The starting design was a 93-residue helical minibinder that laid its second and third helices against a YCII-related domain-containing protein from Pseudomonas.

Target sequence: MLYAITLTYIESSDAINAVLDTHKNWLAHHLSTERILCAGPLAHGGGGFILAHAATLSEIEEMLADDPFVAEGLVRTDILAIQPALRATNFPGDWAEGAKPIAPGQG

Starting binder sequence: SAHSEQADFIMERLMREIRRILREAGYTEEEQEIIVNKRYDLWRNRIEQVAEISEALGASPEEALERLAHLIRIIARQFRRILRRRGFRHLLR

Predicted complex (target, then binder):
């Protein structure tokens, strides 16, 4: 299962910046284990986005509980669970189990 | 609906625990209301999201309730951490 996660800042920039390095270390850890697949700031500001995969929602909940942004109450968290149906062939199949690969056009 | 009833039940359990934590830390009932009101929608939205995802994934009512019970233990633990580290006096201004 894929999970699209939005973190929205609900506290001051000073509070966010105080734990920003710890949040980045948390991201790096979960990227290195491929739990988190990509992450970045929202283009319009005010938060960030995380794409993750897990077998269970509980794994996502436990991962988020350790994020200093979440632990310090600095963000609202919104989660979408996605059952992958289709994937590009370059998207790793292990990240979208059960998805049908669609090859690029021959042109 | 049954989904809304589980969320309401779990939210009531969370509110009792959060108010107990604040009372033990010496916040008055009026202060507790201000602090709770700042976070109520955040907690309710999270509880509803977990309930909705659990139902969509085919969880039994008992499994969904167990996941929600686990979630509010996580929320209460994080609330105690916030209280210990910086408290909530900044919200009372």
């Amino acid at each position: 299962m894929l999970y699209a996660i939005t973190l929205t800042y609900i506290e001051s920039s000073d509070a966010i910046n105080a734990v920003l390095d710890t949040h980045k270390n948390w991201l790096a850890h979960h990227l290195s284990t491929e739990r988190i697949l990509c992450a970045g700031p929202l283009a319009h500001g005010g938060g960030g986005f995380i794409l993750a995969h897990a077998a269970t929602l509980s794994e996502i909940e436990e991962m988020l509980a350790d994020d200093p942004f979440v632990a310090e109450g600095l963000v609202r968290t919104d989660i979408l669970a996605i059952q992958p149906a289709l994937r590009a062939t370059n998207f790793p199949g292990d990240w979208a189990e059960g998805a049908k690969p669609i090859a690029p056009g021959q042109g | 609906s049954a989904h809304s009833e589980q969320a309401d039940f779990i939210m009531e359990r969370l509110m009792r625990e959060i108010r107990r934590i604040l009372r033990e830390a010496g916040y008055t009932e009026e202060e507790q209301e201000i602090i709770v009101n700042k976070r109520y929608d955040l907690w309710r939205n999270r509880i509803e999201q977990v309930a909705e995802i659990s139902e969509a994934l085919g969880a039994s009512p008992e499994e969904a309730l167990e996941r929600l019970a686990h979630l509010i233990r996580i929320i209460a633990r994080q609330f105690r951490r916030i209280l210990r580290r910086r408290g909530f006096r900044h919200l009372l201004r």

All structures and binding effects described here were computed, and none is an experimental finding.

The binder's second helix ran along a target strand, where binder Gln49 hydrogen-bonded to the backbone of target Thr77 and Ile79. On either side, binder Leu42 rested on target Ile10 and Arg76, and binder Ile53 on target Leu57, Ile79 and Ala81. Binder Arg46 formed a salt bridge with target Glu61. From the third helix, binder Gln78 hydrogen-bonded to the backbone of target Ala65, while binder Arg85 and Arg86 paired with target Glu72.

The R67H mutant underperformed the parent sequence, here the starting design, in predicted binding. Binder Arg67, in the third helix, had no steady target contact, and the mutant could not be placed reliably, so the contacts did not explain the loss.

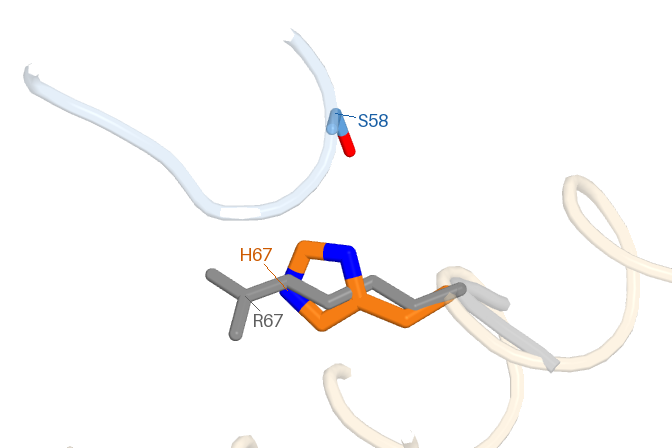
Binder edit R67H near target Ser58, with the old side chain in gray, the new one in orange and target residues in blue. Only one of the repeated predictions is pictured each time, with dashes for its possible hydrogen bonds; some don't hold up in repeat predictions, and the text doesn't count them.

Carrying A56G+R67H, the design was predicted to be a weaker binder than the parent sequence. Binder Ala56, in the second helix, also lacked a steady contact, and no dependable pose emerged. Glycine can loosen a helix, but R67H had already been harmful alone.

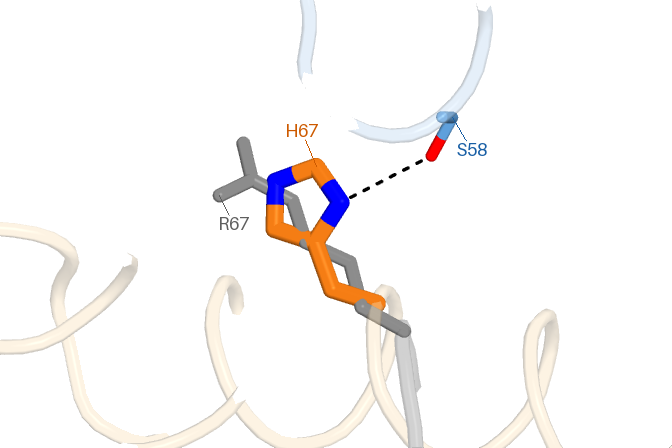
The R67H edit of A56G+R67H, near target Ser58.

Against the parent sequence, mutant H70L was computed to bind worse. Binder His70, in the third helix, had only grazed target Glu62. Leucine may have removed a useful polar group beside that acid, though the mutant's placement was too uncertain to tell.

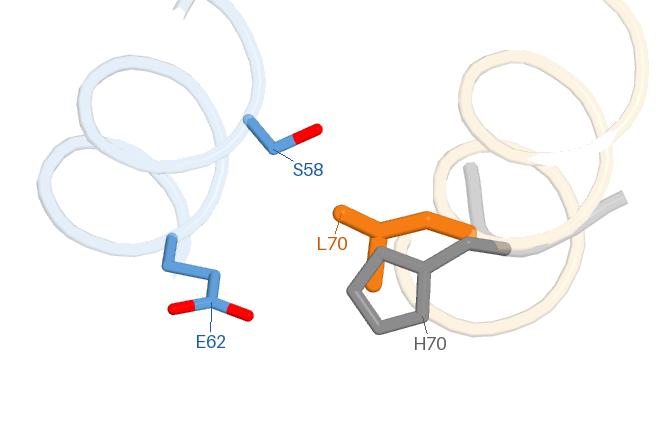
Binder edit H70L beside target Ser58 and Glu62.

The R39Q+Q78Y mutant fell far short of the parent sequence in modelled binding. Binder Arg39, in the second helix, had merely brushed target Gly73, whereas binder Gln78 had bonded to the backbone of target Ala65 and leaned on target Ala71. Tyrosine may have been too bulky there, but the mutant had no reliable pose and the two edits were not separated.

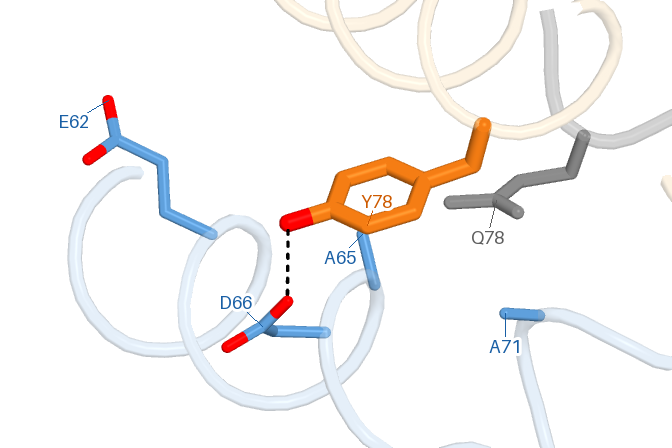
Binder edit Q78Y among target Glu62, Ala65, Asp66 and Ala71.

With N45H+R46K, the design was expected to bind more strongly than the parent sequence, and both edits were carried forward. In the second helix, binder Asn45 had made no steady contact, while histidine lay against target Arg76 and hydrogen-bonded to target Asp78 and the Thr77 backbone. Binder Lys46 kept the salt bridge to target Glu61 and added a hydrogen bond to target Thr77. A ring able to both pack and hydrogen-bond plausibly suited this polar strand, although neither edit was tested alone.

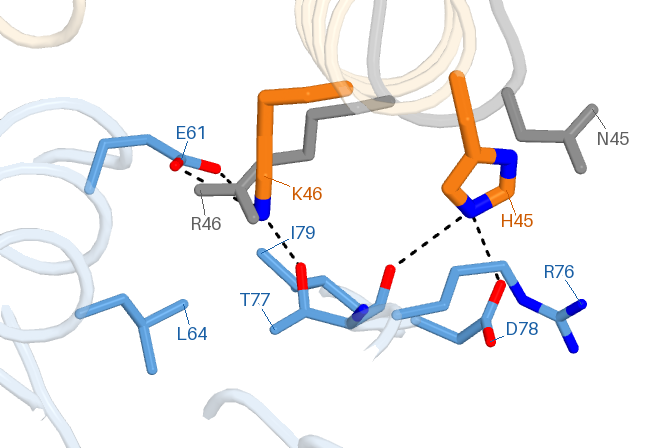
Binder edits R46K and N45H with target Glu61, Leu64, Arg76, Thr77, Asp78 and Ile79.

Compared with the new parent sequence, mutant Q49N+Q78Y was predicted to bind far worse. Binder Asn49 kept the backbone bond to target Ile79 but lost the one to target Thr77, as did binder His45. Binder Tyr78 still touched target Ala71 but gave up the bond to target Ala65. Asparagine was probably too short to span the strand and tyrosine a poor substitute for an amide, so either edit could have contributed.

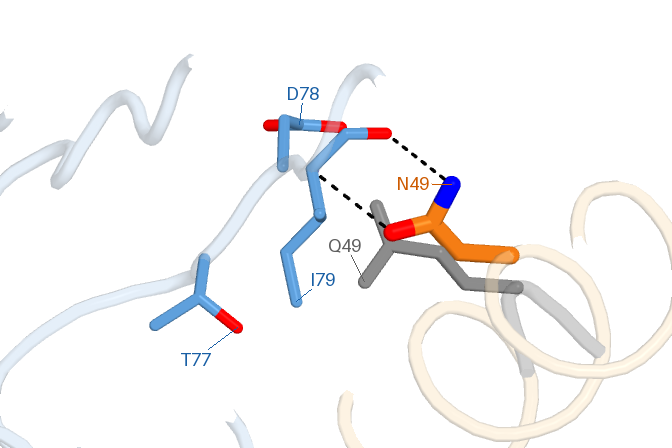
Binder edit Q49N along target Thr77, Asp78 and Ile79.

The I82K mutant greatly underperformed the parent sequence in computed binding. Binder Ile82, in the third helix, had rested on target Ala71, and lysine traded that contact for a salt bridge with target Glu72. Nonpolar packing seemed to be worth more here than another charge near the binder's arginines.

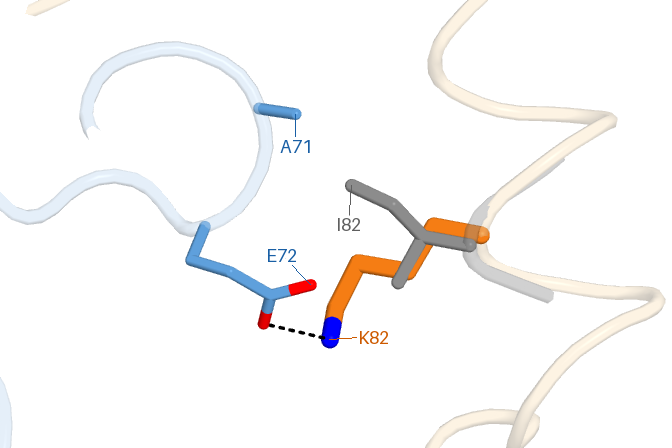
Binder edit I82K beside target Ala71 and Glu72.

Carrying I82V, the design was modelled as a stronger binder than the parent sequence, and the edit was kept. Valine sat on target Ala71 just as isoleucine had. The smaller nonpolar side chain may have fitted more comfortably, but the contacts showed no difference.

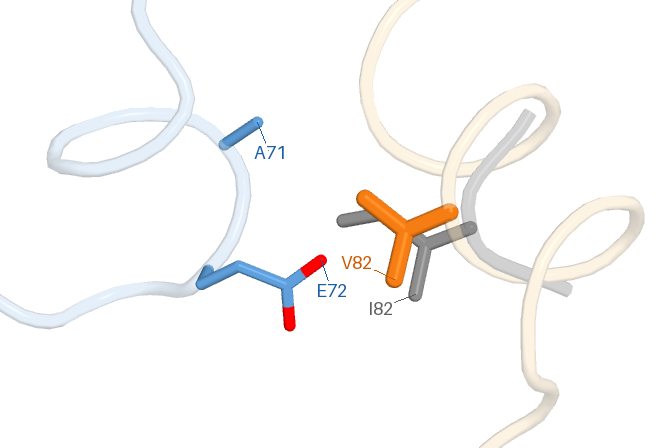
Binder edit I82V beside target Ala71 and Glu72.

Set against the parent sequence, which now included binder Val82, mutant R67H+Q78N was predicted to bind far worse. Binder Gln78 had been lying against target Ala65 and Ala71, and the mutant found no trustworthy pose. Since R67H had already hurt by itself, the loss could not be pinned on asparagine.

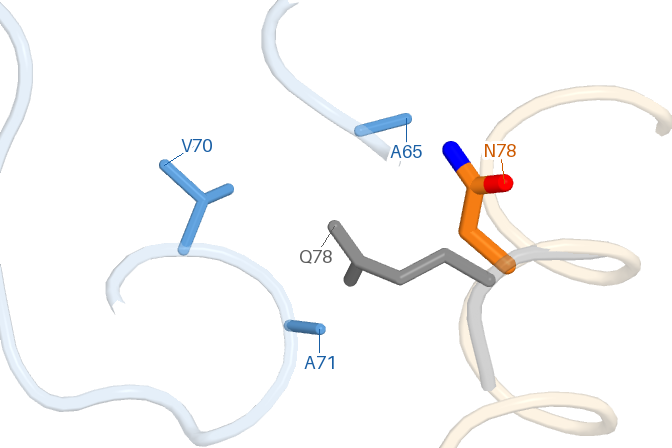
Binder edit Q78N, laid onto the earlier design's pose, with target Ala65, Val70 and Ala71.

The R67H mutant, made alone in this background, trailed the parent sequence by a wide margin in predicted binding. Unlike arginine, the histidine touched target Leu57 and Ser58 and hydrogen-bonded to the serine. These added contacts did not account for the loss. Arginine's positive charge may have helped at a distance, given the acidic target helix nearby.

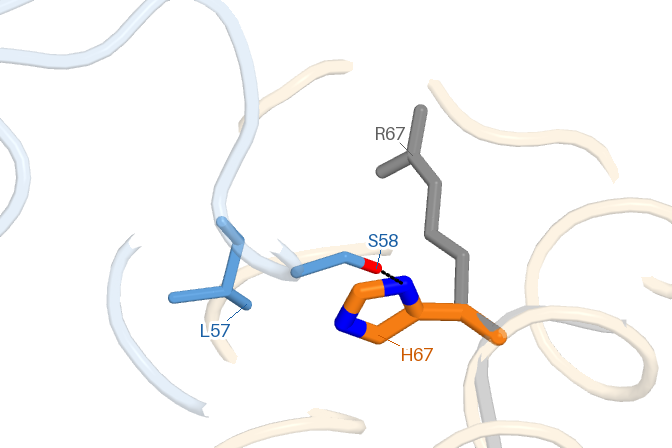
Binder edit R67H with target Leu57 and Ser58.

With H3Y+H70L+I74L, the design was expected to bind more weakly than the parent sequence. Binder position 3, in the first helix, made no steady contact either way, and binder Leu74, in the third, lay on target Glu61 and Glu62 as isoleucine had. Target Glu62, however, lost both a hydrogen bond from binder His70 and a salt bridge from binder Arg77. That may have outweighed a new bond between binder Gln78 and target Asp66.

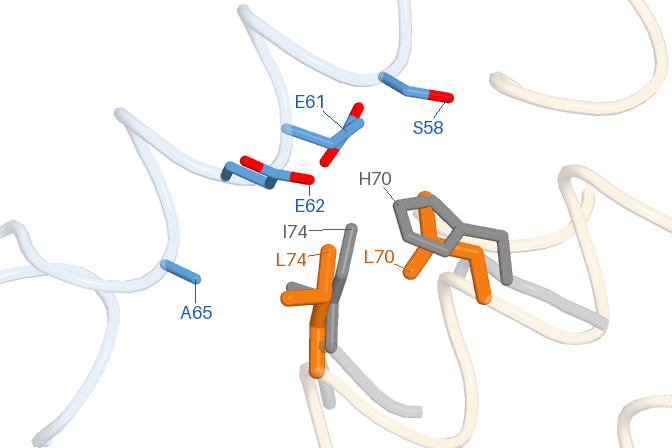
Binder edits I74L and H70L facing target Ser58, Glu61, Glu62 and Ala65.

Relative to the parent sequence, mutant A2V+R84E was computed to bind about equally well, and it was not carried forward. Neither binder position, in the first and third helices respectively, engaged the target before or after, which probably explained why even a charge reversal was tolerated.

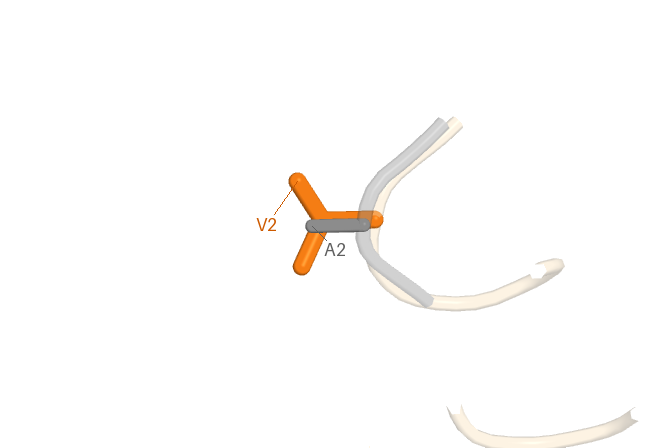
Binder edit A2V, with no target residue close enough to be drawn.

The H70L+I74L+Q78N mutant outperformed the parent sequence in predicted binding and replaced it. Binder Leu70 exchanged histidine's bond to target Glu62 for packing against target Ser58 and Glu61, and binder Leu74 extended its contacts to target Ala65. Binder Asn78 made the bond to the target Ala65 backbone that glutamine had by then lost, while binder Arg77 gained a salt bridge with target Asp66. The same leucines had fared worse alongside H3Y, so the shorter amide may have let this helix settle differently. No mutant isolated that effect, and the gain belonged to the combination.

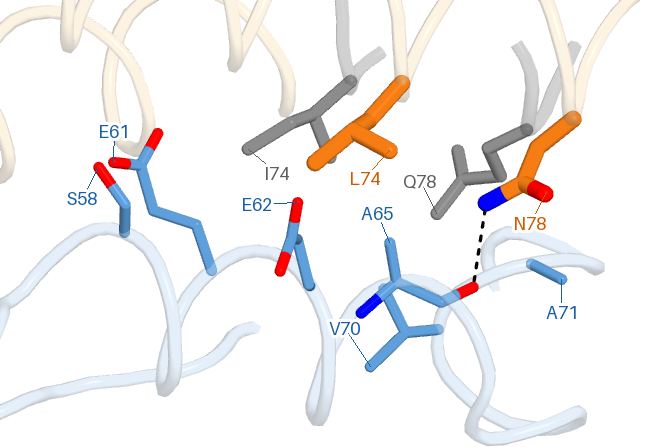
Binder edits I74L and Q78N with target Ser58, Glu61, Glu62, Ala65, Val70 and Ala71.

Carrying R86K, the design was predicted to bind much like the parent sequence, and the edit was not kept. Lysine preserved arginine's salt bridge from the third helix to target Glu72, suggesting that either positive side chain would serve.

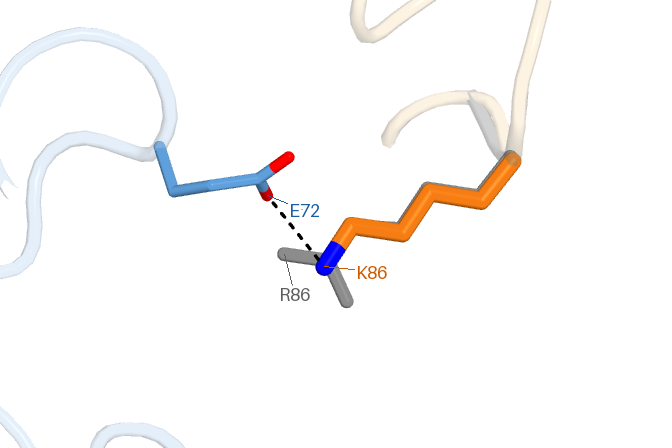
Binder edit R86K beside target Glu72.

Against the parent sequence, mutant I53L+N78H was modelled as binding far worse. Binder Leu53 kept isoleucine's contacts with target Leu57 and Ile79. Binder His78 retained the backbone bond to target Ala65 and added a bond to target Asp66, but binder Leu70 lost its packing and binder Arg67 lost a bond to target Ser58. The larger ring may have shifted the third helix, although the changed branching at binder position 53 could also have mattered.

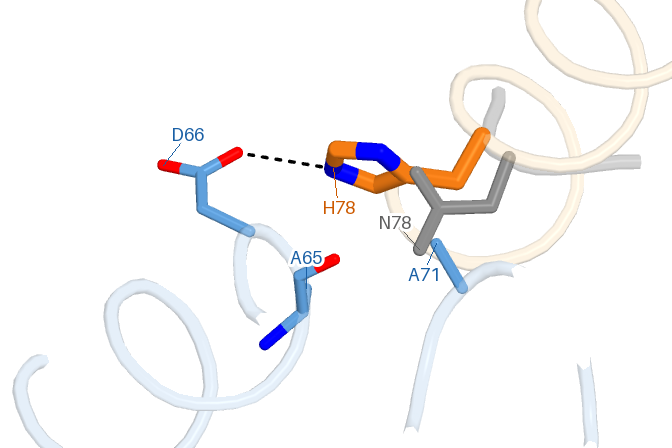
Binder edit N78H with target Ala65, Asp66 and Ala71.

The E48R+H90Y mutant surpassed the parent sequence in computed binding, and both edits were retained. Binder His90, in a loop, had no steady contact, whereas the longer tyrosine hydrogen-bonded to target Glu72. Binder position 48, in the second helix, had no steady partner as either residue. The new bond was the visible explanation, but added positive charge near an acidic surface may also have helped.

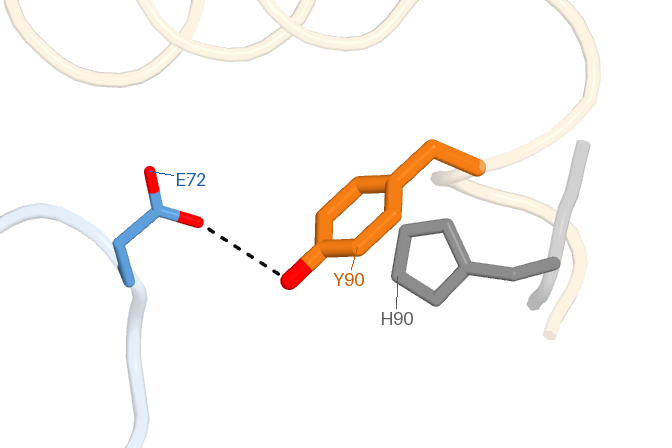
Binder edit H90Y beside target Glu72.

With N78I+R81A, the design was expected to be a far weaker binder than the parent sequence, and it could not be positioned with confidence. Isoleucine's side chain could not supply asparagine's hydrogen bond to the target Ala65 backbone, a likely cause. Binder Arg81, in the third helix, had only skimmed target Asp66, but losing its charge could not be ruled out.

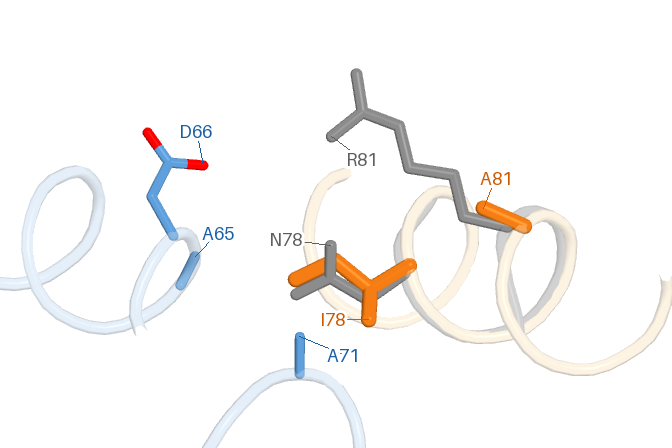
Binder edits N78I and R81A, laid onto the earlier design's pose, with target Ala65, Asp66 and Ala71.

The best design overall carried N45H+R46K+E48R+H70L+I74L+Q78N+I82V+H90Y. It was predicted to bind far better than the starting design, with a confidently modelled interface.

Final binder sequence: SAHSEQADFIMERLMREIRRILREAGYTEEEQEIIVNKRYDLWRHKIRQVAEISEALGASPEEALERLALLIRLIARNFRRVLRRRGFRYLLR

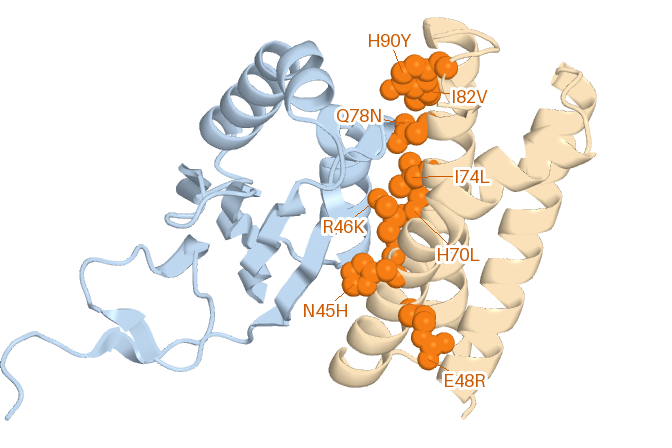
The whole final complex, with the target in pale blue, the binder in pale orange and side chains that differ from the start as orange spheres.

The predictions favored a binder that engaged three neighboring parts of the target. Along the target strand from Arg76 to Ile79, they favored hydrogen bonds from binder His45 and the long amide of Gln49, flanked by nonpolar Leu42 and Ile53. Along the target helix from Leu57 to Asp66, they favored binder Leu70 and Leu74 together with the small amide of Asn78, with binder Arg77 meeting target Asp66. Around target Ala71 and Glu72, they favored a small nonpolar residue at binder position 82 and positive side chains at 85 and 86, joined by a hydrogen bond from binder Tyr90. They argued against histidine in place of binder Arg67 and lysine at binder position 82. Less certainly, because other edits came along, they also argued against shortening binder Gln49 or placing a ring or a purely nonpolar side chain at binder position 78.